The target was a VOC domain-containing protein from Alphaproteobacteria, and the sequence used may represent a single domain of it. The site was a surface formed by a helix, the end of another helix, and the neighbouring loops and strands.

Target sequence: MIKVKQLAHACIFAHDLEATRSFYRDVLGMDTQFNFLRDGKIFGFYLNCGGRSHVEVFQKDEASYSELNQINHFCLEVENIDAAIAHIRAKGIDVTAKKHACDDTWQAWIRDPNGVKIELFEYTEKSAQFTGGDRIADW

Starting design, an 85-residue minibinder: GEEEQFQRAKAFVNQPNKSPEERAEAIRIIREFLRAGQYDNALGLVYDFFMMNGLLPTPEEKEQLRAILREARPGAEAQREAARR

Here is the predicted structure of the unmutated complex.
Amino acid sequence: MIKVKQLAHACIFAHDLEATRSFYRDVLGMDTQFNFLRDGKIFGFYLNCGGRSHVEVFQKDEASYSELNQINHFCLEVENIDAAIAHIRAKGIDVTAKKHACDDTWQAWIRDPNGVKIELFEYTEKSAQFTGGDRIADW
Amino acid sequence: GEEEQFQRAKAFVNQPNKSPEERAEAIRIIREFLRAGQYDNALGLVYDFFMMNGLLPTPEEKEQLRAILREARPGAEAQREAARR
Repeated sequence: MIKVKQLAHACIFAHDLEATRSFYRDVLGMDTQFNFLRDGKIFGFYLNCGGRSHVEVFQKDEASYSELNQINHFCLEVENIDAAIAHIRAKGIDVTAKKHACDDTWQAWIRDPNGVKIELFEYTEKSAQFTGGDRIADW
Repeated sequence: GEEEQFQRAKAFVNQPNKSPEERAEAIRIIREFLRAGQYDNALGLVYDFFMMNGLLPTPEEKEQLRAILREARPGAEAQREAARR
């Protein structure tokens, strides 16, 4: 039996690696773990997410985000959603208002420079990810 | 004021499907924020520009935007440090 240990990374494509690295570092505090090199040039990198997971980024000029992408978004847990929203707005980035969701999480949403949709999460003690139980959708 | 100017610039930068002339104007506007020492605002507008224009910018336009990023980031860091005092 194969035993999955964790989600190791999500991979995104970037229109511009410098802008993407700058965004994740300056807005979300996600430093580069390492670069991928080809012919002495960077063509991708790994971004730290805390713990053992990463966001993997590759240069792909022709890629385009769609709301109908089957991998629609990825989510980043933050320690304090209010502080995260305030910091993001101070960096000149649009972020949605904090919402309490039907799974008892606090959530907000941003977009990266490639249009990639990012959810920000703060868990509560009652979050369904811990307590289980079916939840009626509130959207 | 500064906030109203930023919100107006942000509304323009966030309009999709810009012509070459509109992209040039957007880059010029972002540089005005850089020259005014509004480094966080300049950074945010660059990120919005890439988001809203996707595949449209020429290699030259991309390099102009990267140059803004490289200048604005140290300036924004300095302003945040000064504000803590």

In the starting model, the binder's third helix laid Tyr47, Phe50 and Met51 across the target around Pro113. Its fourth helix faced target residues from His15 to Asp26, and its first helix reached Gly92 and Asp94. Each candidate carried one substitution and was compared with the running best. All structures and outcomes were computed, so statements about binding describe modelled interfaces that no experiment has tested.

D40Y ranked worse than the starting design. Asp40, in the binder's third helix, had only grazed the target's Ala90 and Lys91. With tyrosine there, the complex could not be modelled reliably, so the contacts offered no explanation.

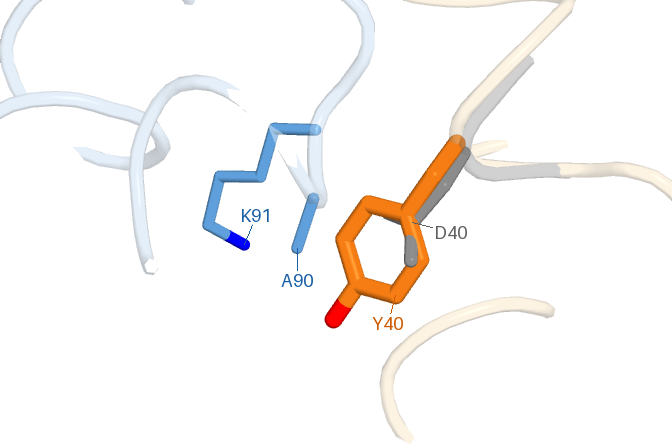
D40Y near target Ala90 and Lys91, with the old side chain in gray, the new one in orange and target residues in blue. Here and below, any dashes link polar atoms that lie close in one sampled model; the text goes by what most predictions agree on, which may be fewer bonds.

Y47Q was predicted to bind worse. The binder's Tyr47 had hydrogen-bonded to the side chain and backbone of target Ser22 and packed against Ser22, Phe23, Ile93 and Pro113. The glutamine variant had no dependable placement on the target, plausibly because a slim polar side chain could not replace the ring on this largely nonpolar patch.

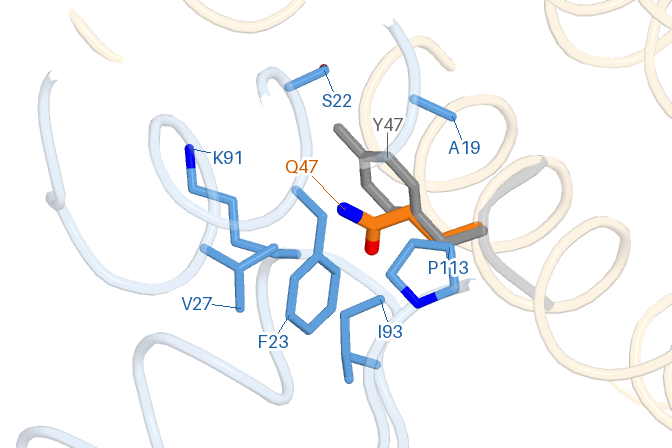
Y47Q laid onto the earlier design's pose, with target Ser22, Phe23, Ile93 and Pro113 among the residues shown.

D48Q ranked far better and became the running best. Asp48, in the binder's third helix, had placed a negative charge close to the target's Asp94, whereas neutral glutamine made only light contact with it. Relief of that repulsion was the likely benefit. Binder Asp40 also gained a salt bridge to target Lys91, although the hydrogen bond from Lys10 to target Gly92, the salt bridge from Lys62 to target Asp61 and the packing of Arg73 on target Asp26 were lost.

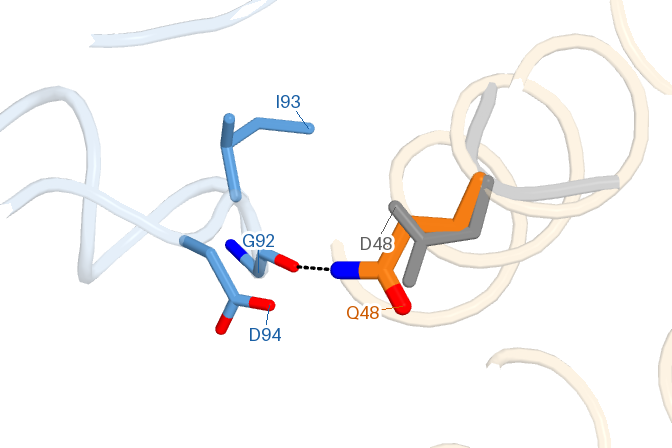
D48Q beside target Gly92, Ile93 and Asp94.

On the D48Q background, D40Y weakened the modelled interaction. Binder Asp40 now packed against target Lys91 and formed a salt bridge with it. Tyrosine kept the packing but exchanged the salt bridge for a hydrogen bond, while binder Tyr47 gained a hydrogen bond to target Asp26. The lost charge pair or the added bulk could have been responsible, and this candidate did not separate them.

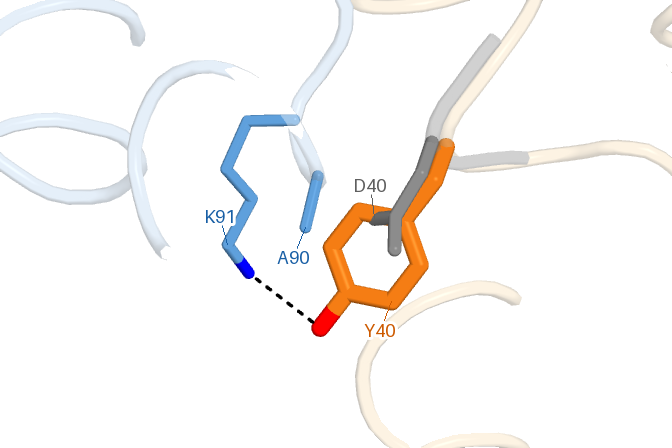
D40Y on the D48Q background, next to target Ala90 and Lys91.

M51E was expected to reduce affinity sharply. Like Met51, the glutamate in the binder's third helix packed against target Arg111 and Pro113 and made a backbone-to-backbone hydrogen bond with Pro113. Binder Lys62 even regained its salt bridge to target Asp61. The contacts therefore did not explain the drop. One possibility was the cost of partly burying a carboxylate against proline, near target Asp112, without a compensating salt bridge to Arg111.

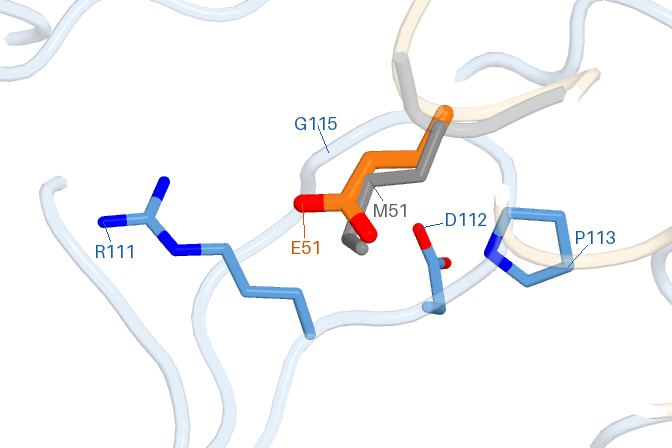
M51E with target Arg111, Asp112, Pro113 and Gly115.

Y47Q, made on the D48Q background, ranked far worse. Glutamine still hydrogen-bonded to target Ser22, bonded to the backbone of Ala19, and touched Phe23 and Ile93. However, it lost the tyrosine's bond to the Ser22 backbone and its packing on Ser22, Val27 and Pro113. New contacts from binder Leu43 and Arg73 to target Asp26 and Arg25, respectively, did not compensate. Hydrogen bonding alone appeared insufficient here without the broad surface of the ring.

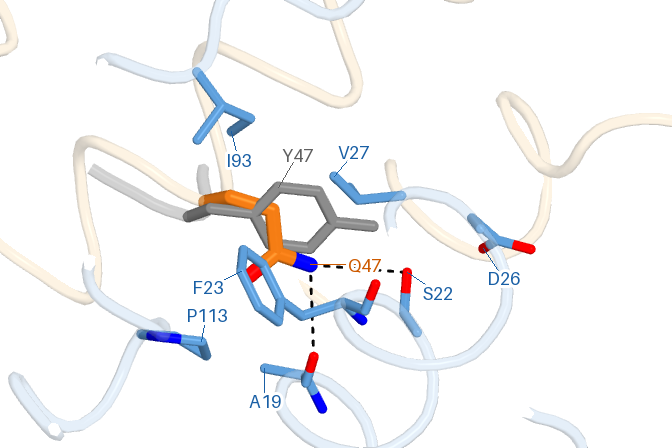
Y47Q on the D48Q background, among target Ala19, Ser22, Phe23, Val27, Ile93 and Pro113.

A67S left the ranking essentially unchanged and was not kept. Neither alanine nor serine at this position in the binder's fourth helix made a persistent contact with the target, consistent with a small change away from the interface.

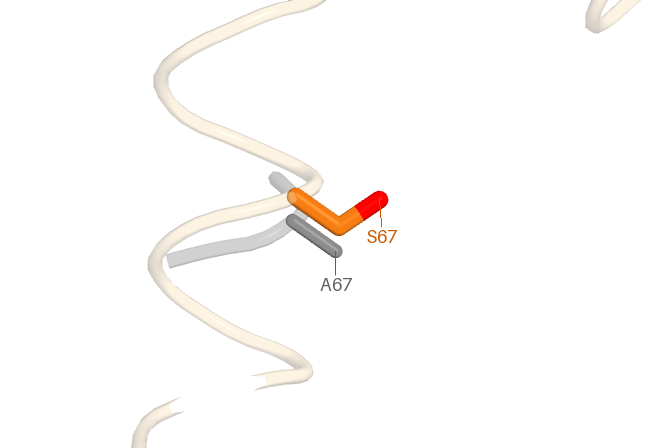
A67S, with no target residue close enough to be drawn.

With G44H, predicted binding was far worse. Gly44, in the binder's third helix, had lain just within reach of target Lys91, Gly92 and Ile93, and the histidine variant gave no trustworthy model of the complex. The helix probably approached this part of the target too closely to admit an imidazole ring. The sparse contacts of glycine thus did not necessarily indicate spare room.

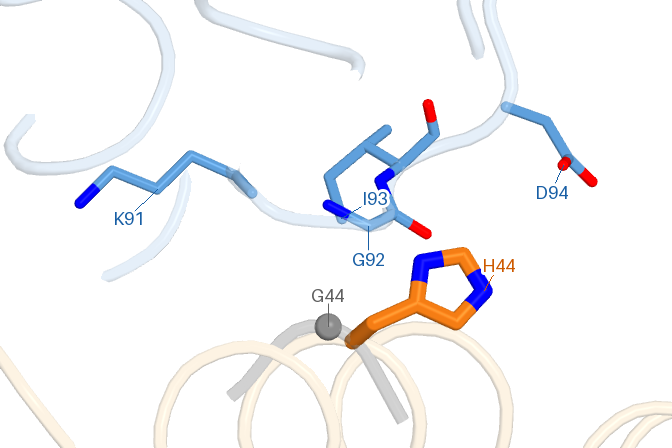
G44H facing target Lys91, Gly92, Ile93 and Asp94.

D40A was predicted to bind about as well as the running best and was not adopted. Alanine gave up both the packing and the salt bridge with target Lys91. Meanwhile, binder Lys10 recovered its hydrogen bond to the backbone of target Gly92, and binder Tyr47 gained packing and a hydrogen bond with target Asp26. The salt bridge therefore seemed dispensable, which made bulk the likelier reason for the earlier tyrosine results.

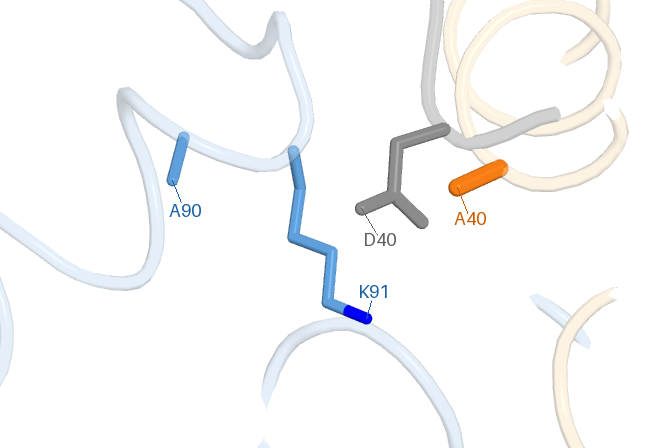
D40A near target Ala90 and Lys91.

For N14L, the modelled interaction got weaker. Asn14, in the binder's first helix, had brushed target Asp94, whereas leucine made no lasting contact. Elsewhere, binder Leu55 lost its packing on target His15 and Glu62, and binder Arg66 lost its packing on target Asp16, while binder Leu56 came to rest on His15. The penalty may have reflected this wider rearrangement more than the small local loss.

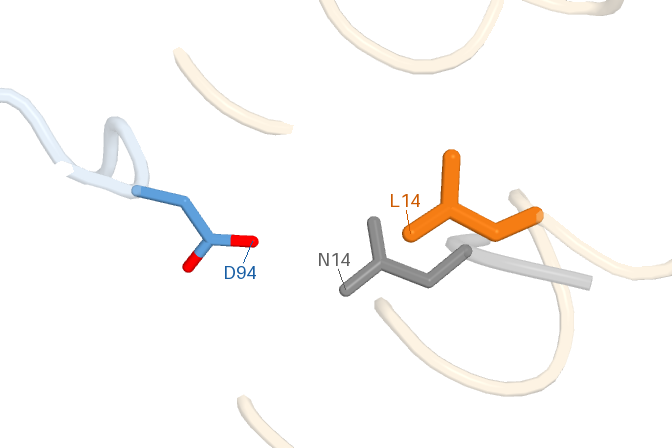
N14L and target Asp94.

L43S was expected to enhance affinity and joined D48Q in the running best. Leu43, in the binder's third helix, had made marginal contact with target Ser22, and serine made no consistent contact at all. The gains lay elsewhere: binder Lys10 packed on target Asp94, and binder Arg73 packed on target Arg25 and formed a salt bridge with Asp26. Removing a bulky, little-used side chain may have let the neighbouring helices settle more favorably.

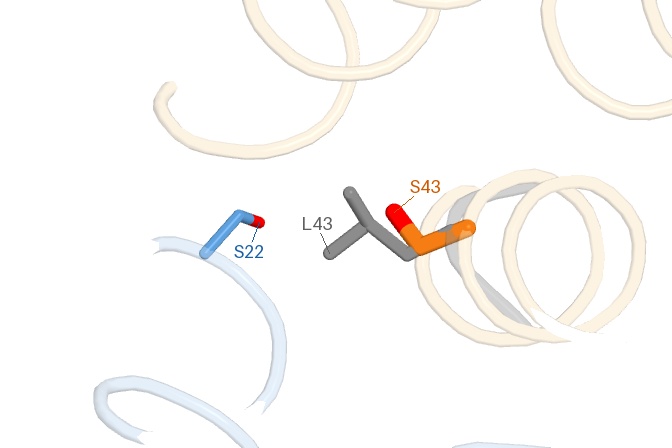
L43S opposite target Ser22.

F50L made no appreciable difference to the ranking, and phenylalanine was retained. Phe50, in the binder's third helix, had covered target Asp16, Ala19 and Pro113, while leucine reached only Pro113. Binder Arg70 also lost its packing on target Glu18 and binder Arg73 its salt bridge with target Asp26, but binder Arg80 was no longer near the like-charged target Lys91. A smaller hydrophobic side chain on Pro113 was apparently adequate.

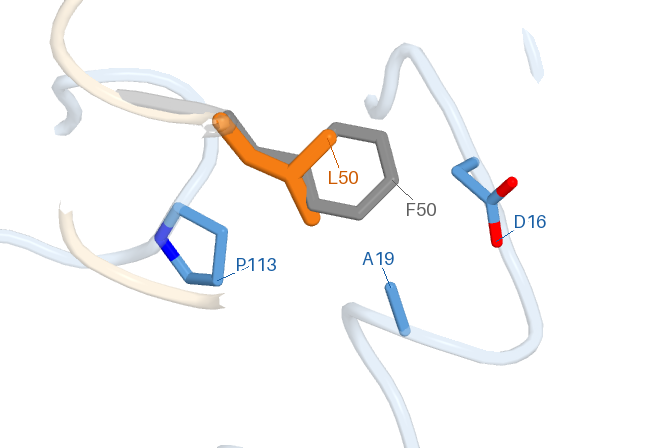
F50L with target Asp16, Ala19 and Pro113.

Predicted binding stayed about level with R80K, which was not carried forward. Arg80, in the binder's fourth helix, had sat near the positive charge of target Lys91, and lysine made no regular contact with the target. Losing this pairing brought no clear benefit, suggesting that the repulsion was weak, as is common between flexible, solvent-exposed side chains.

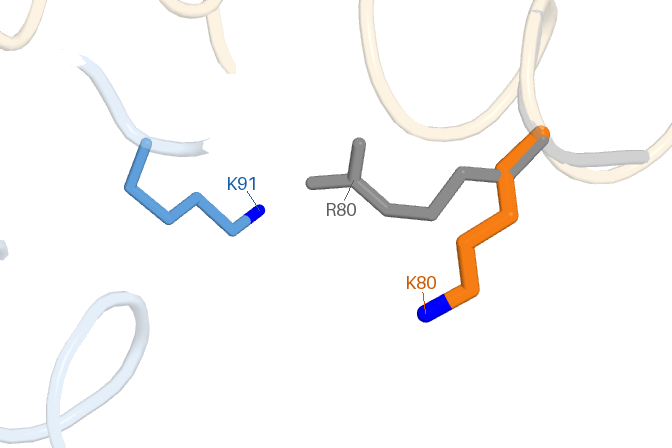
R80K and target Lys91.

F50T ranked worse. Threonine lost the phenylalanine's packing on target Asp16 and Ala19, but touched His15 and Pro113, hydrogen-bonded to the Pro113 backbone and used its own backbone to bond to His15. Since leucine had lost the same packing without penalty, the likelier problem was threonine's smaller, more polar character. Its β-branched shape is also less suited to a helix.

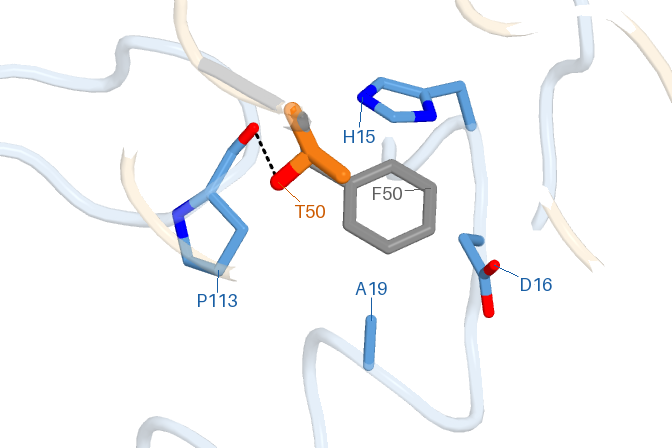
F50T among target His15, Asp16, Ala19 and Pro113.

K62F was predicted to bind far worse. Lys62, in the binder's fourth helix, had donated a hydrogen bond to the backbone of target His15, and the phenylalanine variant could not be positioned on the target with any certainty. An aromatic ring could neither make that bond nor complement the nearby target Asp16 and Asp61, which probably accounted for the result.

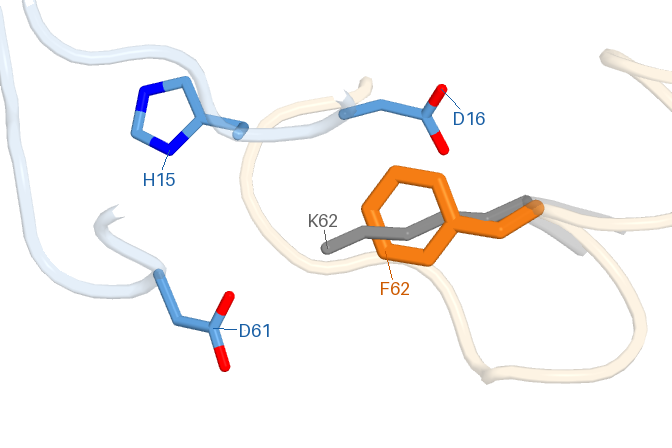
K62F near target His15, Asp16 and Asp61.

L55G strengthened the modelled interaction and was added to D48Q+L43S as the running best. Leu55, in the loop after the binder's third helix, had packed on target His15 and Glu62, whereas glycine only skimmed His15 and Asp61. Binder Met51 gained packing on target Gly115, binder Lys62 regained its salt bridge to target Asp61, and binder Arg73 packed on target Asp26. The packing of binder Tyr47 on Val27 and of binder Arg70 on Glu18 was lost. A smaller, more flexible loop residue may have allowed a better overall fit.

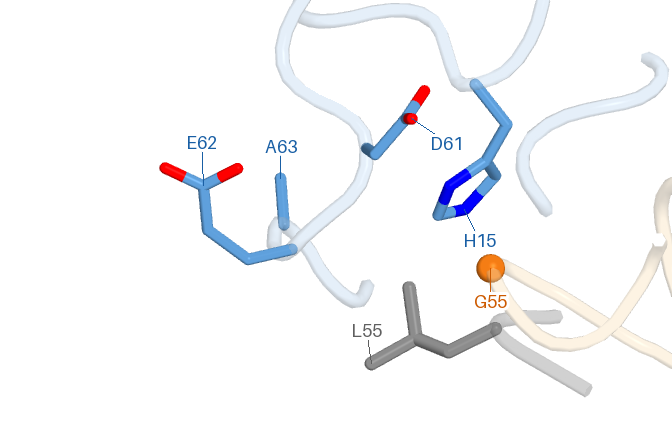
L55G beside target His15, Asp61, Glu62 and Ala63.

R66P ranked far worse. Arg66, in the binder's fourth helix, had packed on target Asp16 and Glu18 and formed a salt bridge with Asp16. Proline kept only the Glu18 contact, and binder Met51 lost its packing on target Gly115. Proline both removed a positive charge from an acidic patch and was likely to distort the helix, and the two effects could not be told apart.

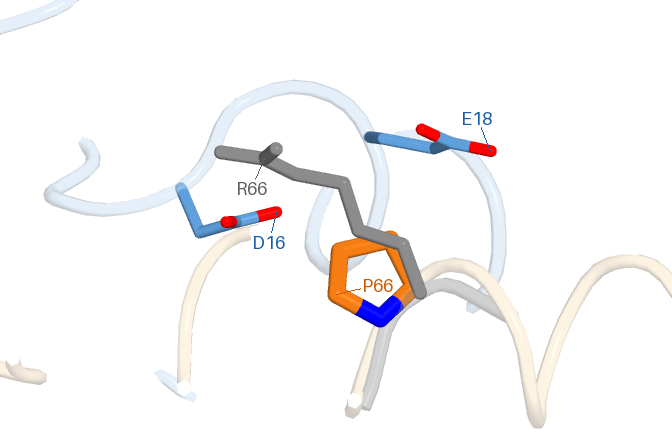
R66P facing target Asp16 and Glu18.

R73Y was expected to reduce affinity. Arg73, in the binder's fourth helix, had packed on target Arg25 and Asp26 and formed a salt bridge with Asp26. Tyrosine retained only the packing on Asp26, and binder Met51 again lost contact with target Gly115. The arginine's interactions seemed, on balance, to outweigh its proximity to the positive charge of Arg25.

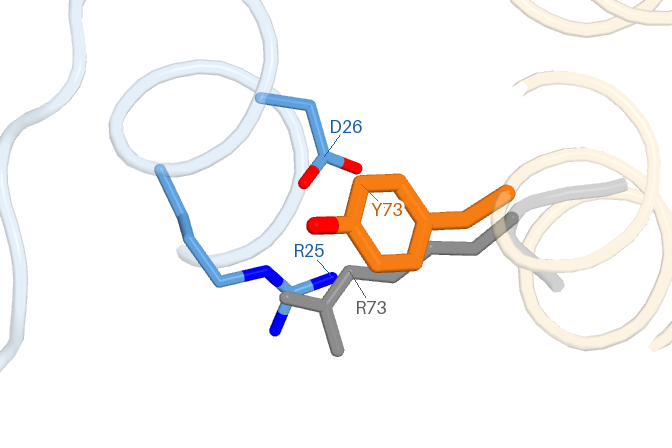
R73Y with target Arg25 and Asp26.

The best design overall was L43S+D48Q+L55G, which ranked far better than the starting design and had a confidently predicted interface.

Final design: GEEEQFQRAKAFVNQPNKSPEERAEAIRIIREFLRAGQYDNASGLVYQFFMMNGGLPTPEEKEQLRAILREARPGAEAQREAARR

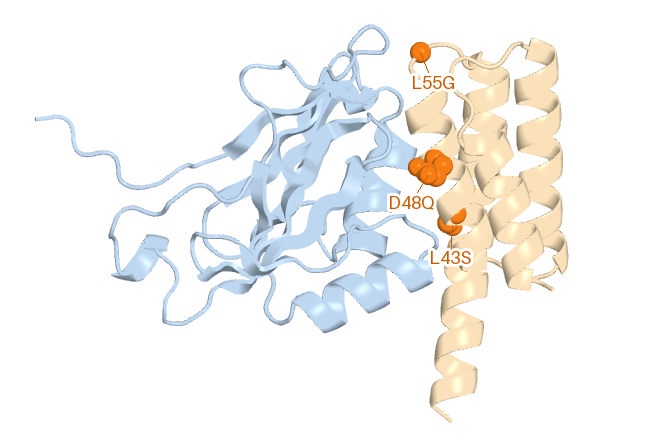
The final complex, with the target in pale blue, the binder in pale orange and the side chains that differ from the start as orange spheres.

Taken together, the predictions favored a largely nonpolar core on the binder's third helix, flanked by positive charges. The core called for tyrosine at position 47 to cover target Phe23, Ile93 and Pro113 while hydrogen-bonding to Ser22. It also called for a hydrophobic residue, phenylalanine or leucine, at position 50, and for methionine over glutamate at position 51, against target Arg111 and Pro113. On the fourth helix, the models preferred Lys62 facing target His15 and Asp61, Arg66 facing Asp16, and Arg73 facing Asp26. Binder Lys10 and Arg70 also paired with target Asp94 and Glu18, respectively, but were never varied.

Around that core, the predictions favored neutral glutamine at binder position 48, next to target Asp94, and small residues at positions 43, 44 and 55. They disfavored a negative charge at 48 or 51, bulky rings at 40 or 44, leucine at 14, the polar replacements tried at 47 and 50, and aromatic residues or proline in place of the fourth helix's basic contacts. Conservative changes at 67 and 80 were tolerated, as was alanine at 40. The predicted gains came from removing a like-charge pairing and trimming side chains at the edge of the core, while the core itself was left intact.